User: What chemical problem does a binder face on General odorant-binding protein 72-like from Sitophilus?

Model: The protein mixes greasy side chains with many charged ones, so a binder has to cover nonpolar surface without stranding polar groups. Every structure here is computed, and each statement about binding rests on a prediction, not a measurement.

User: The target is: MSQFTKYFVFLLCASSTLAMFDESTLSDDMKKMFKILHDICVNQSGASEALINKLKIAEFPEGDKNIKCYVKCLLVQTGAMDLQGNVDVEAAMDAIPDALKDGIRVGAQHCVAKFDHVTDHCQKAYLLVQCLYEVDAEAYMMV

The starting minibinder, 89 residues long, is: DDVMDRIRRAAKRAAQKMSGPDGIFFMILLNLIKRYRDSEAGRPLYKPLLELMFRMVEEFADEFRDDDDDDDDDDAIDELLRLLRELIA

The two are predicted to dock like this:
Amino acid sequence: MSQFTKYFVFLLCASSTLAMFDESTLSDDMKKMFKILHDICVNQSGASEALINKLKIAEFPEGDKNIKCYVKCLLVQTGAMDLQGNVDVEAAMDAIPDALKDGIRVGAQHCVAKFDHVTDHCQKAYLLVQCLYEVDAEAYMMV
Amino acid sequence: DDVMDRIRRAAKRAAQKMSGPDGIFFMILLNLIKRYRDSEAGRPLYKPLLELMFRMVEEFADEFRDDDDDDDDDDAIDELLRLLRELIA
Repeated sequence: MSQFTKYFVFLLCASSTLAMFDESTLSDDMKKMFKILHDICVNQSGASEALINKLKIAEFPEGDKNIKCYVKCLLVQTGAMDLQGNVDVEAAMDAIPDALKDGIRVGAQHCVAKFDHVTDHCQKAYLLVQCLYEVDAEAYMMV
Repeated sequence: DDVMDRIRRAAKRAAQKMSGPDGIFFMILLNLIKRYRDSEAGRPLYKPLLELMFRMVEEFADEFRDDDDDDDDDDAIDELLRLLRELIA
């Protein structure tokens, strides 16, 4: 049961399963993609590397708007969230192999419904990532 | 009819064959490429992202040809490489 969750990547934006894997299993090309995504979102948000490193170990600092907007940038850049702050769970599932979708869908639908009322897009993204970590910590990954 | 939509469909077909998170990373990269194709500020990243995707597809093409017994998904991979090559040129 937990083995299926180890292969899930929540919201596609997180590329999260590899933060829990040995980085030596990543191809050089996947590492390059992650660095590009990281650099784009640091530049757009102004988030500090120290706080991003906390996210990588699933610590969620409070009181910093830039780190929340870094998370929003990740969701937007990967296509999990649109510019209006909407998350379409079924569209986000499009890239996930069919055998794995049911395990991810329920948790994602729960978290999206829970925070649908939140209007600040950076805050919404930050709450969603925490919710998804709580639902499936094994699938969590941050860049 | 859009070339990116053709690439997306071929990439989704290939990603369904991939184990673990590789298919998901592949589709994230495609979304970045599409975003920077349509963005004036992101235009300089467009070709480097395409070249990165091309290299990732080549790496996975070797794995698919070795692992599959009689799957015709090699045609989808070959189409994807051809389309990416045309966009890079």

Each step tests binder substitutions against the working design, the best so far. What happens with P21G and Y36D in helix 2, plus R55L and F60Q in helix 3?

Model: The start has no reliable placement on the target, so these residues have no known partners. The variant is predicted to bind worse. It is also unplaced, leaving no contacts to explain why.

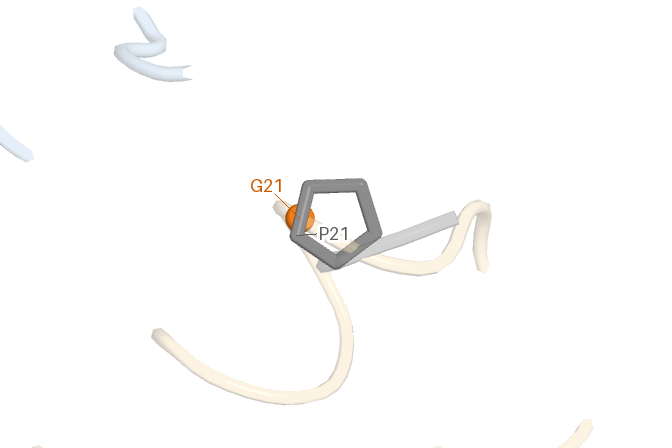
P21G, with the old binder laid onto the new pose and no target residue near enough to draw; close-ups show old side chains gray, new ones orange and target residues blue. Here and below, any dashes link polar atoms that lie close in one sampled model; the text goes by what most predictions agree on, which may be fewer bonds.

User: What about R8Y and Q16M in helix 1, with I28M and R35N in helix 2?

Model: Again the original contacts are unknown. Predicted binding is reduced, and no trustworthy pose emerges to suggest a cause.

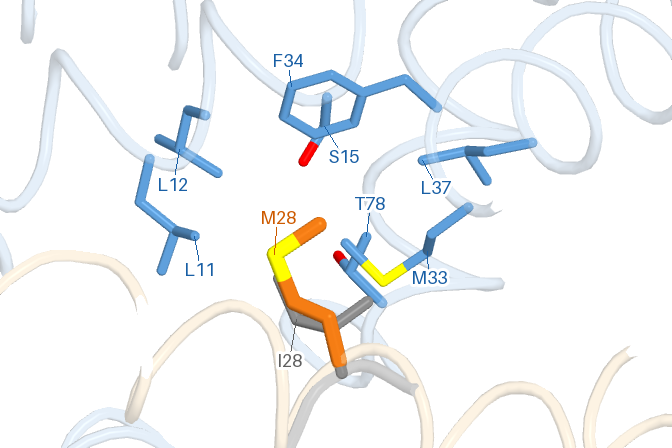
I28M, with target residues including M33, F34, L37 and T78.

User: And K12F, L32F, L52Y and E59L, spread over all three helices?

Model: None replaces an established contact. This variant is predicted to bind worse. Despite the added hydrophobic bulk it finds no definite placement, so the start remains the working design.

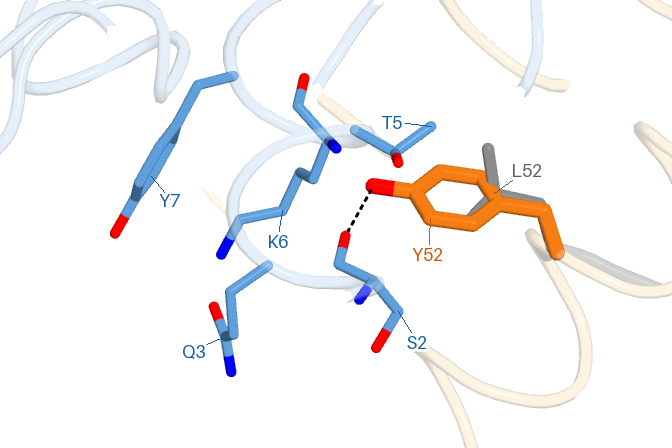
L52Y, with the old binder laid onto the new pose, near target S2, Q3, T5, K6 and Y7.

User: What does F25Y do alone?

Model: F25, in helix 2, has no assigned partner. Predicted binding is improved, and the substitution is kept. A pose now appears, with Y25 against target M30. Tyrosine retains a ring that suits methionine, and its hydroxyl may favor one orientation, though no hydrogen bond confirms that.

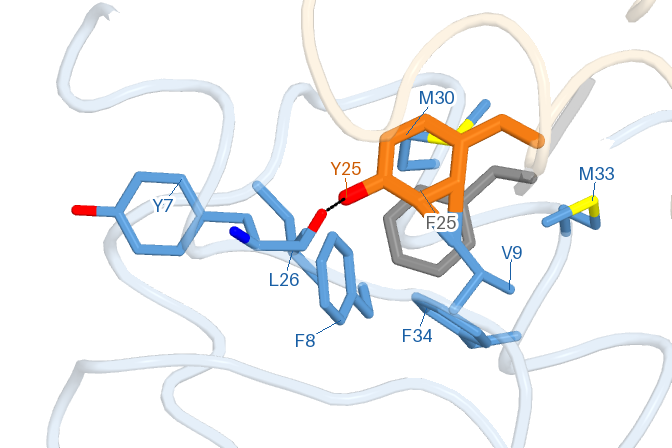
F25Y, with target residues including L26, M30, M33 and F34.

User: Next come P21R, P48E and D67A.

Model: P21 rests on target Y7, while P48 and D67 in helix 3 have no lasting contacts. Predicted binding is greatly improved, and all three carry forward. R21 hydrogen-bonds to target T25, including its backbone, E48 lies against target I36, and binder I24 gains target P97. A67 makes no contact. Arginine supplies donors that proline lacks, and removing prolines may steady the helices, but the credit is shared.

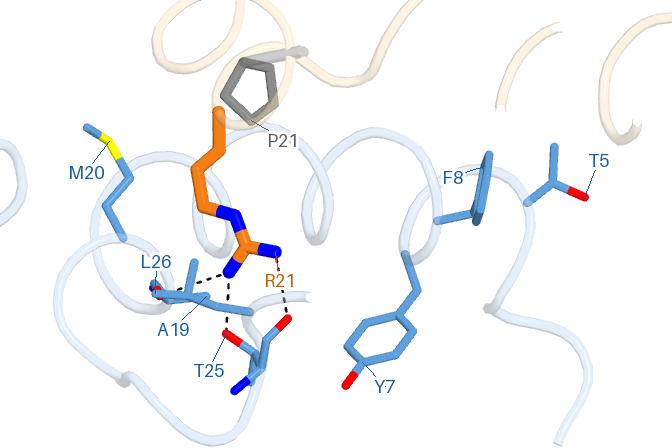
P21R, with target residues including Y7, M20, T25 and L26.

User: How do I28R, L29V, R35K and L49D fare?

Model: I28 touches target M33 and T78, L29 target M33, and L49 target I36. R35 lies along target V76 and Q77, bonding to the former's backbone. The variant is predicted to bind much worse, and its placement becomes uncertain. Putting charges at 28 and 49, against nonpolar surface, is a likely cause.

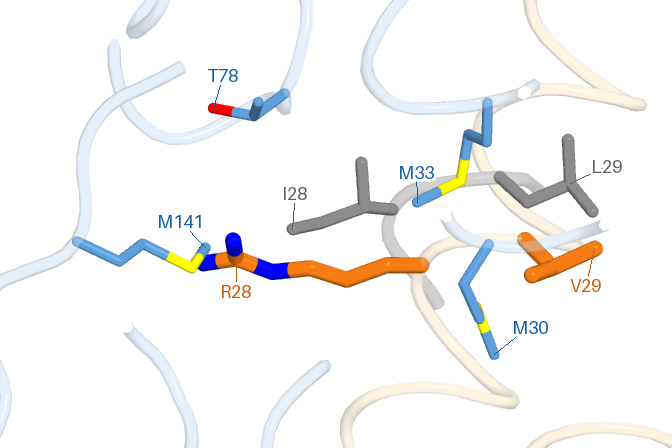
I28R and L29V, laid onto the earlier pose, with target M30, M33, T78 and M141.

User: What about just N31Q?

Model: N31, in helix 2, touches target T78 and hydrogen-bonds to its backbone. Predicted binding is essentially unchanged, so N31 stays. Glutamine keeps the contact without the bond, suggesting that the bond is dispensable. Binder K12 also comes near the like-charged target K101.

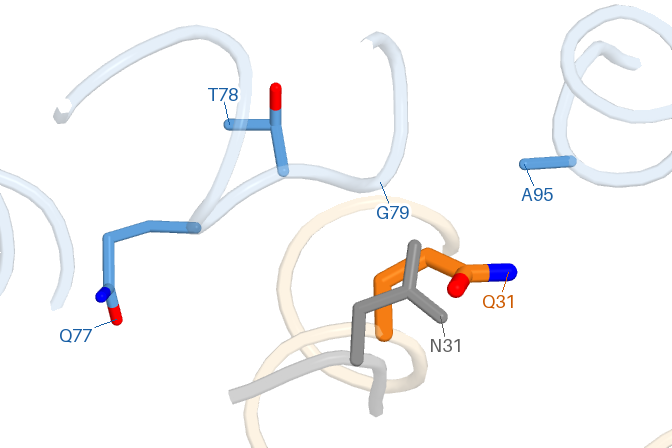
N31Q, with target Q77, T78, G79 and A95.

User: And R8F, I24L, L32I and L45A?

Model: R8 forms a salt bridge with target D94. I24 meets target I96 and P97, L32 target Q77, and L45 target I36 and I40. Predicted binding is sharply reduced. F8 has no steady partner, L24 shifts to target L100, I32 turns to target M33 and L37, and A45 only grazes target I36. Binder R21, Y36 and M56 lose contacts too, so the whole interface may have slipped, perhaps because alanine is too short at 45.

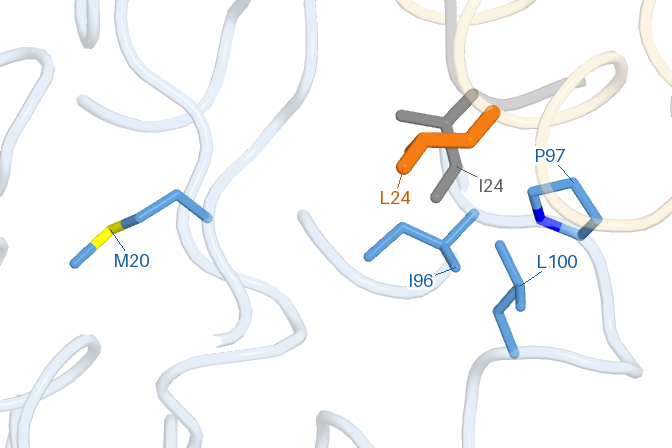
I24L, with target M20, I96, P97 and L100.

User: What follows from Q16M, D22L, E48R and E59D?

Model: Q16 hydrogen-bonds to the backbone of target D98, D22 brushes target M30, E48 touches target I36, and E59 sits near the like-charged target D29. The set is predicted to bind worse. L22 settles on target M30, and R48 and D59 keep the old neighbors, but M16 loses its partner and R21 loses a bond to target T25. The missing hydrogen bonds may outweigh the added nonpolar contact.

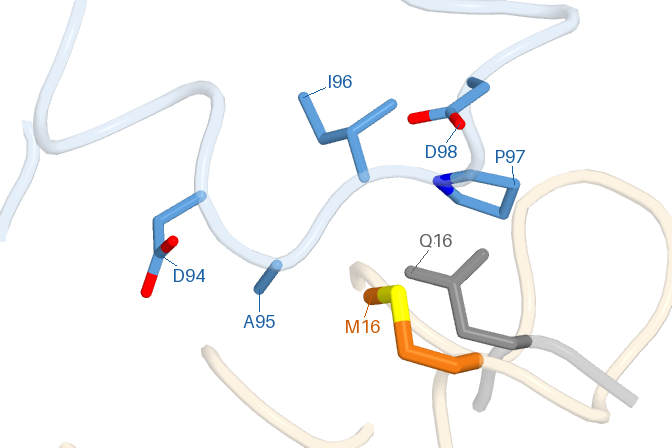
Q16M, with target D94, A95, I96, P97 and D98.

User: Now K12A, L32E, E48L and L52I?

Model: K12 pairs with target D94, L32 touches target Q77, E48 target I36, and L52 target D29 and M33. Predicted binding is greatly reduced, with no dependable pose left. Removing a salt bridge while placing a carboxylate in the interface at 32 could explain it.

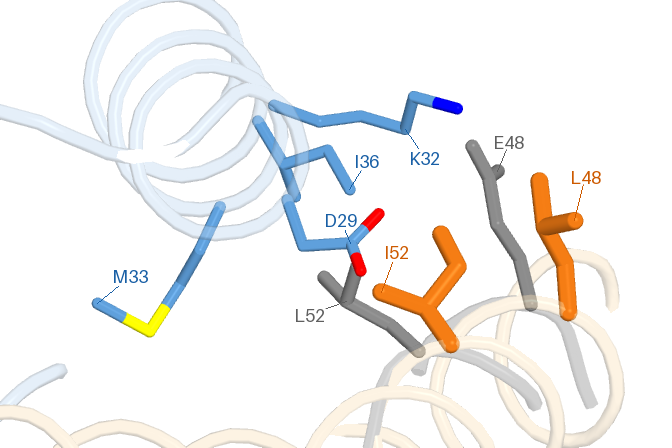
L52I and E48L, laid onto the earlier pose, with target D29, K32, M33 and I36.

User: What does N31D do by itself?

Model: N31 still bonds to the backbone of target T78. With aspartate, the design is predicted to bind worse. D31 only skims target Q77, T78 and A95. Since glutamine gives up the same bond harmlessly, the negative charge is the likelier problem.

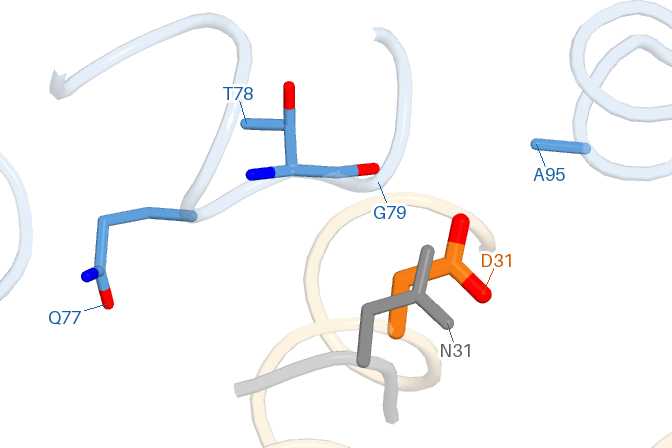
N31D, with target Q77, T78, G79 and A95.

User: And R21T alone?

Model: R21, early in helix 2, hydrogen-bonds to target T25. Predicted binding is reduced. T21 touches target M20 instead, and binder I24 loses target P97. Threonine is probably too short to make arginine's bonds.

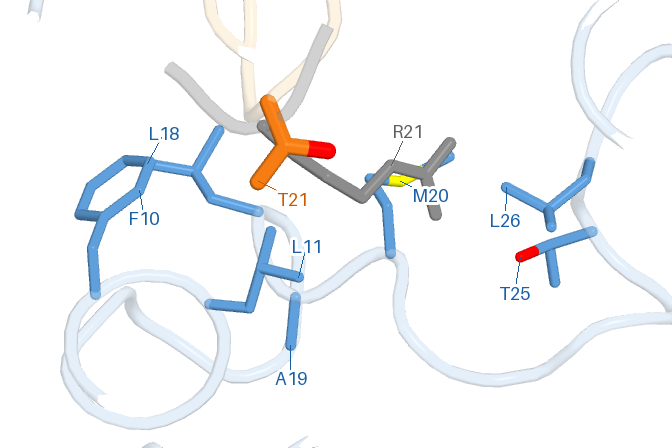
R21T, with target residues including M20, T25 and L26.

User: How about Y25W, R35I, L45Q and R55M?

Model: Y25 nestles among target L26, M30, F34 and M141. R35 contacts target V76 and Q77, L45 covers target I36 and I40, and R55 forms a salt bridge with target D29, near target K32. This combination is predicted to bind far worse and cannot be placed reliably. Tryptophan may crowd its niche, while the other substitutions remove polar bonds and a greasy contact.

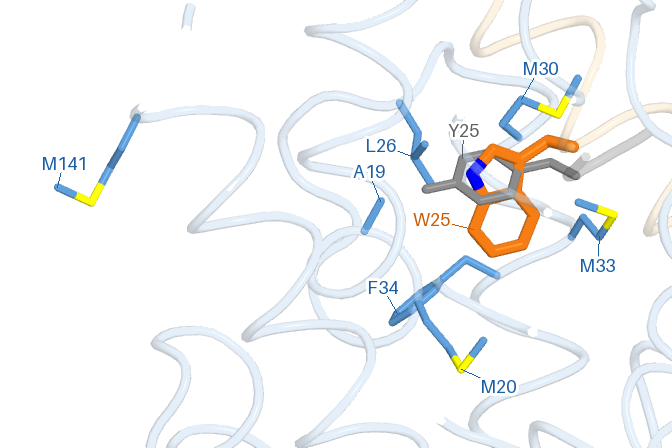
Y25W, with target residues including L26, M30, F34 and M141.

User: What happens with Q16N, G20P, I24L and E59A?

Model: Q16 bonds to the backbone of target D98, G20 grazes target P97 and L100, I24 touches target I96 and P97, and E59 is near target D29. Predicted binding is improved, giving a new working design. N16 bonds to both the backbone and side chain of target D98. P20 and L24 reach target L100, with L24 keeping the old partners. K12 moves its salt bridge from target D94 to D98, though it nears target K101. Fuller coverage of this loop and relief of repulsion by A59 probably contribute. I24L also appears in an earlier loss, so context matters.

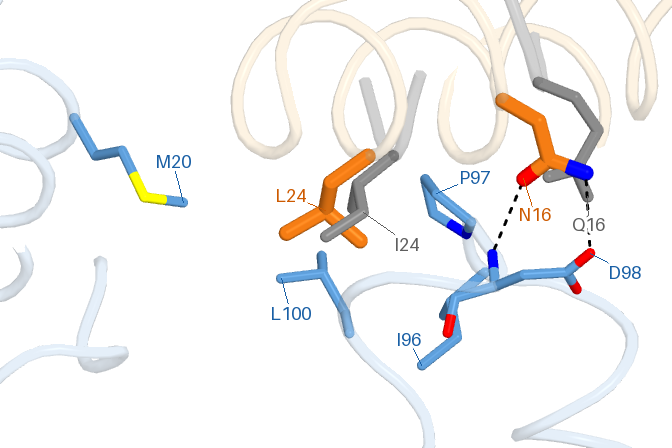
I24L and Q16N, with target M20, I96, P97, D98 and L100.

User: Then R21Y, I28V, R35G and L52V?

Model: R21 bonds to target T25 and R35 to target Q77. I28 touches target M33 and T78, and L52 target D29, K32 and M33. The variant is predicted to bind much worse. Y21 only brushes target L100 and A139, G35 touches nothing steadily, and V52 loses target M33, while V28 keeps its partners. The lost arginine bonds and shorter reach at 52 are plausible causes.

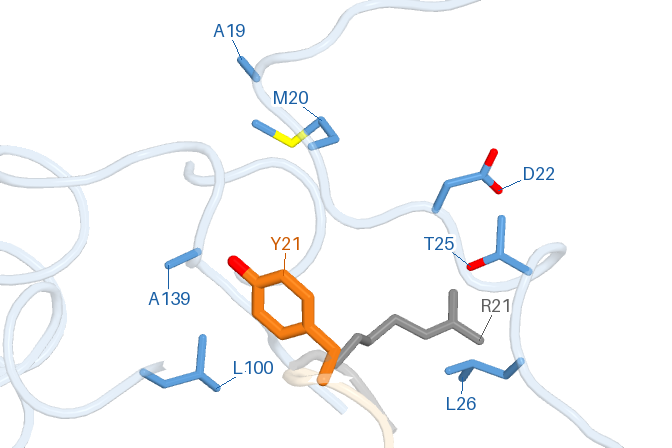
R21Y, with target residues including T25, L100 and A139.

User: What of N16R, N31S, L32F and E48T?

Model: N16 bonds to target D98, N31 touches target T78, L32 target M33 and Q77, and E48 target I36. Predicted binding is greatly reduced, and the pose is no longer credible. Arginine may not fit where the small amide does, and a rigid ring may crowd position 32.

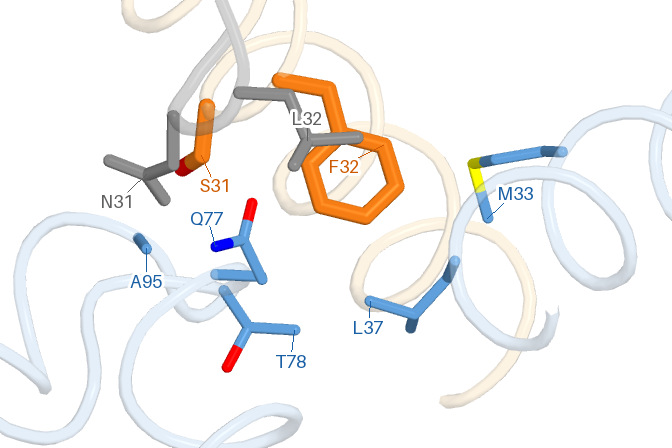
L32F and N31S, laid out with target M33, L37, Q77, T78 and A95.

User: And L29A, N31Q and R35Q, all in helix 2?

Model: L29 touches target M33, N31 target T78, and R35 bonds to target Q77. Together they are predicted to bind far worse. A29 still meets target M33, Q31 adds target G79, and Q35 bonds to the backbone of target V76 instead. N31Q is neutral on its own in an earlier design, so suspicion falls on the smaller residue at 29 or the lost arginine.

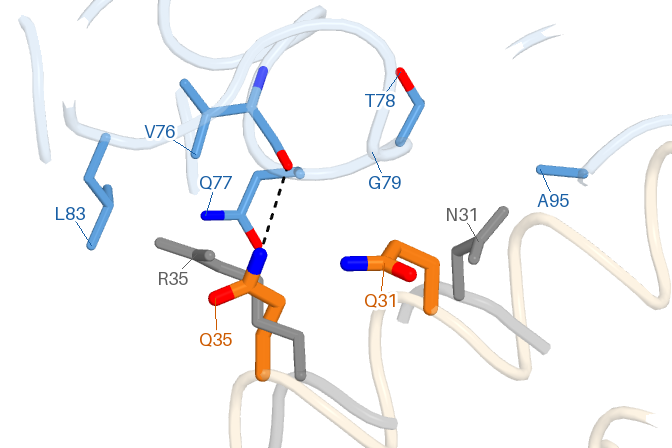
N31Q and R35Q, with target residues including V76, Q77, T78 and G79.

User: How do K12L, L24V, L32Y and R35N turn out?

Model: K12 bonds to the backbone of target D94 and pairs with target D98. L24 spans target I96, P97 and L100, L32 meets target M33 and Q77, and R35 bonds to target Q77. Predicted binding is sharply reduced. L12 makes only glancing contacts, V24 retains just target P97, and Y32 trades target M33 for L37. N35 bonds to the backbone of target V76 and Q77, which apparently cannot offset the weaker hold on the loop.

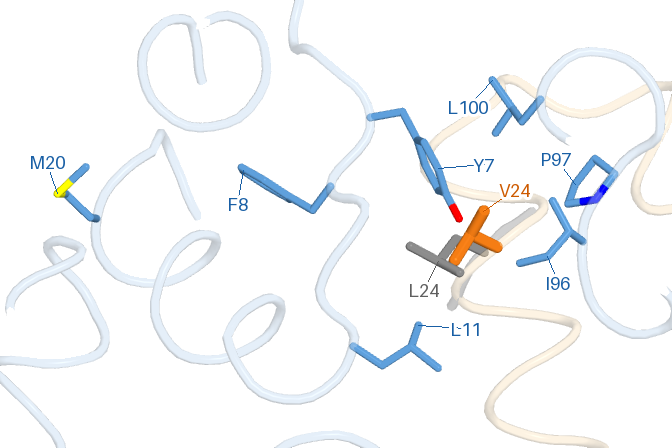
L24V, with target residues including I96, P97 and L100.

User: What about R8F, N31Q, L32M and Y36Q?

Model: R8 by now has no steady partner. N31 touches target T78, L32 target M33 and Q77, and Y36 lies against target I40 and bonds to target Q77. The variant is predicted to bind better, and all four are kept. F8 rests on target A95, Q31 on target T78 and G79, and M32 reaches target M33, I36 and L37. Q36 preserves the hydrogen bond, although binder I28, L52 and R55 each give up some contact. Flexible methionine may suit this greasy patch, and R8F no longer costs a salt bridge, but neither is tested alone.

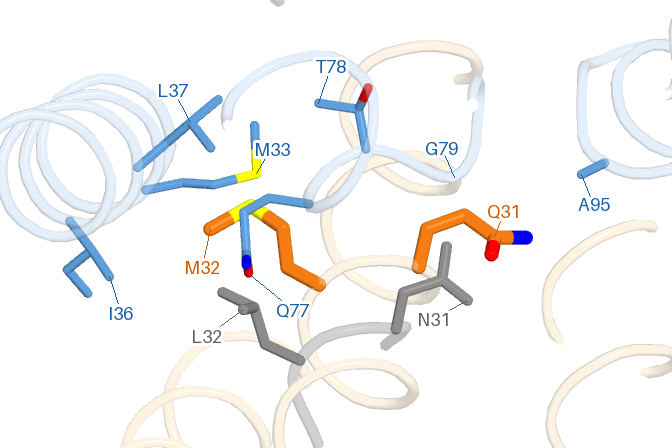
N31Q and L32M, with target residues including M33, I36, L37, T78 and G79.

User: Which design is best overall?

Model: That last one, which has a confident modelled interface and is predicted to bind far better than the start: DDVMDRIFRAAKRAANKMSPRDGLYFMILLQMIKRQRDSEAGRPLYKELLELMFRMVEAFADEFRDADDDDDDDDAIDELLRLLRELIA

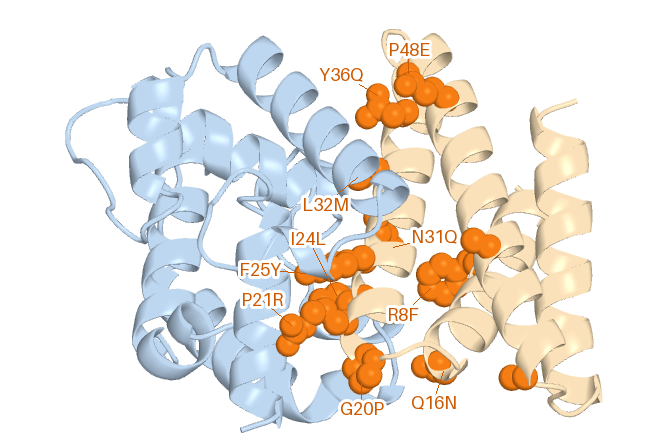
The final complex, with the target pale blue, the binder pale orange and side chains that differ from the start as orange spheres.

User: So what does this target want from a binder?

Model: The predictions favor a nonpolar core. Binder Y25 sits against target L26, M30 and F34, while L29, M32, L45, L49, L52 and M56 cover the target helix from M30 to I40. Binder P20 and L24 cover target I96, P97 and L100, F8 meets target A95, and I28 meets target T78.

Around that core they favor matched polar groups: K12 and N16 for target D98, R55 for target D29, a neutral amide at 31, and Q36 and R35 beside target Q77. Arginine beats threonine at 21, although its bonds are not among the final contacts.

They disfavor aspartate at 31. On weaker evidence, from grouped substitutions, they also disfavor charges at 28, 32 or 49, aromatic rings at 32, shortened side chains at 24, 29, 45 or 52, and replacing K12 or R35.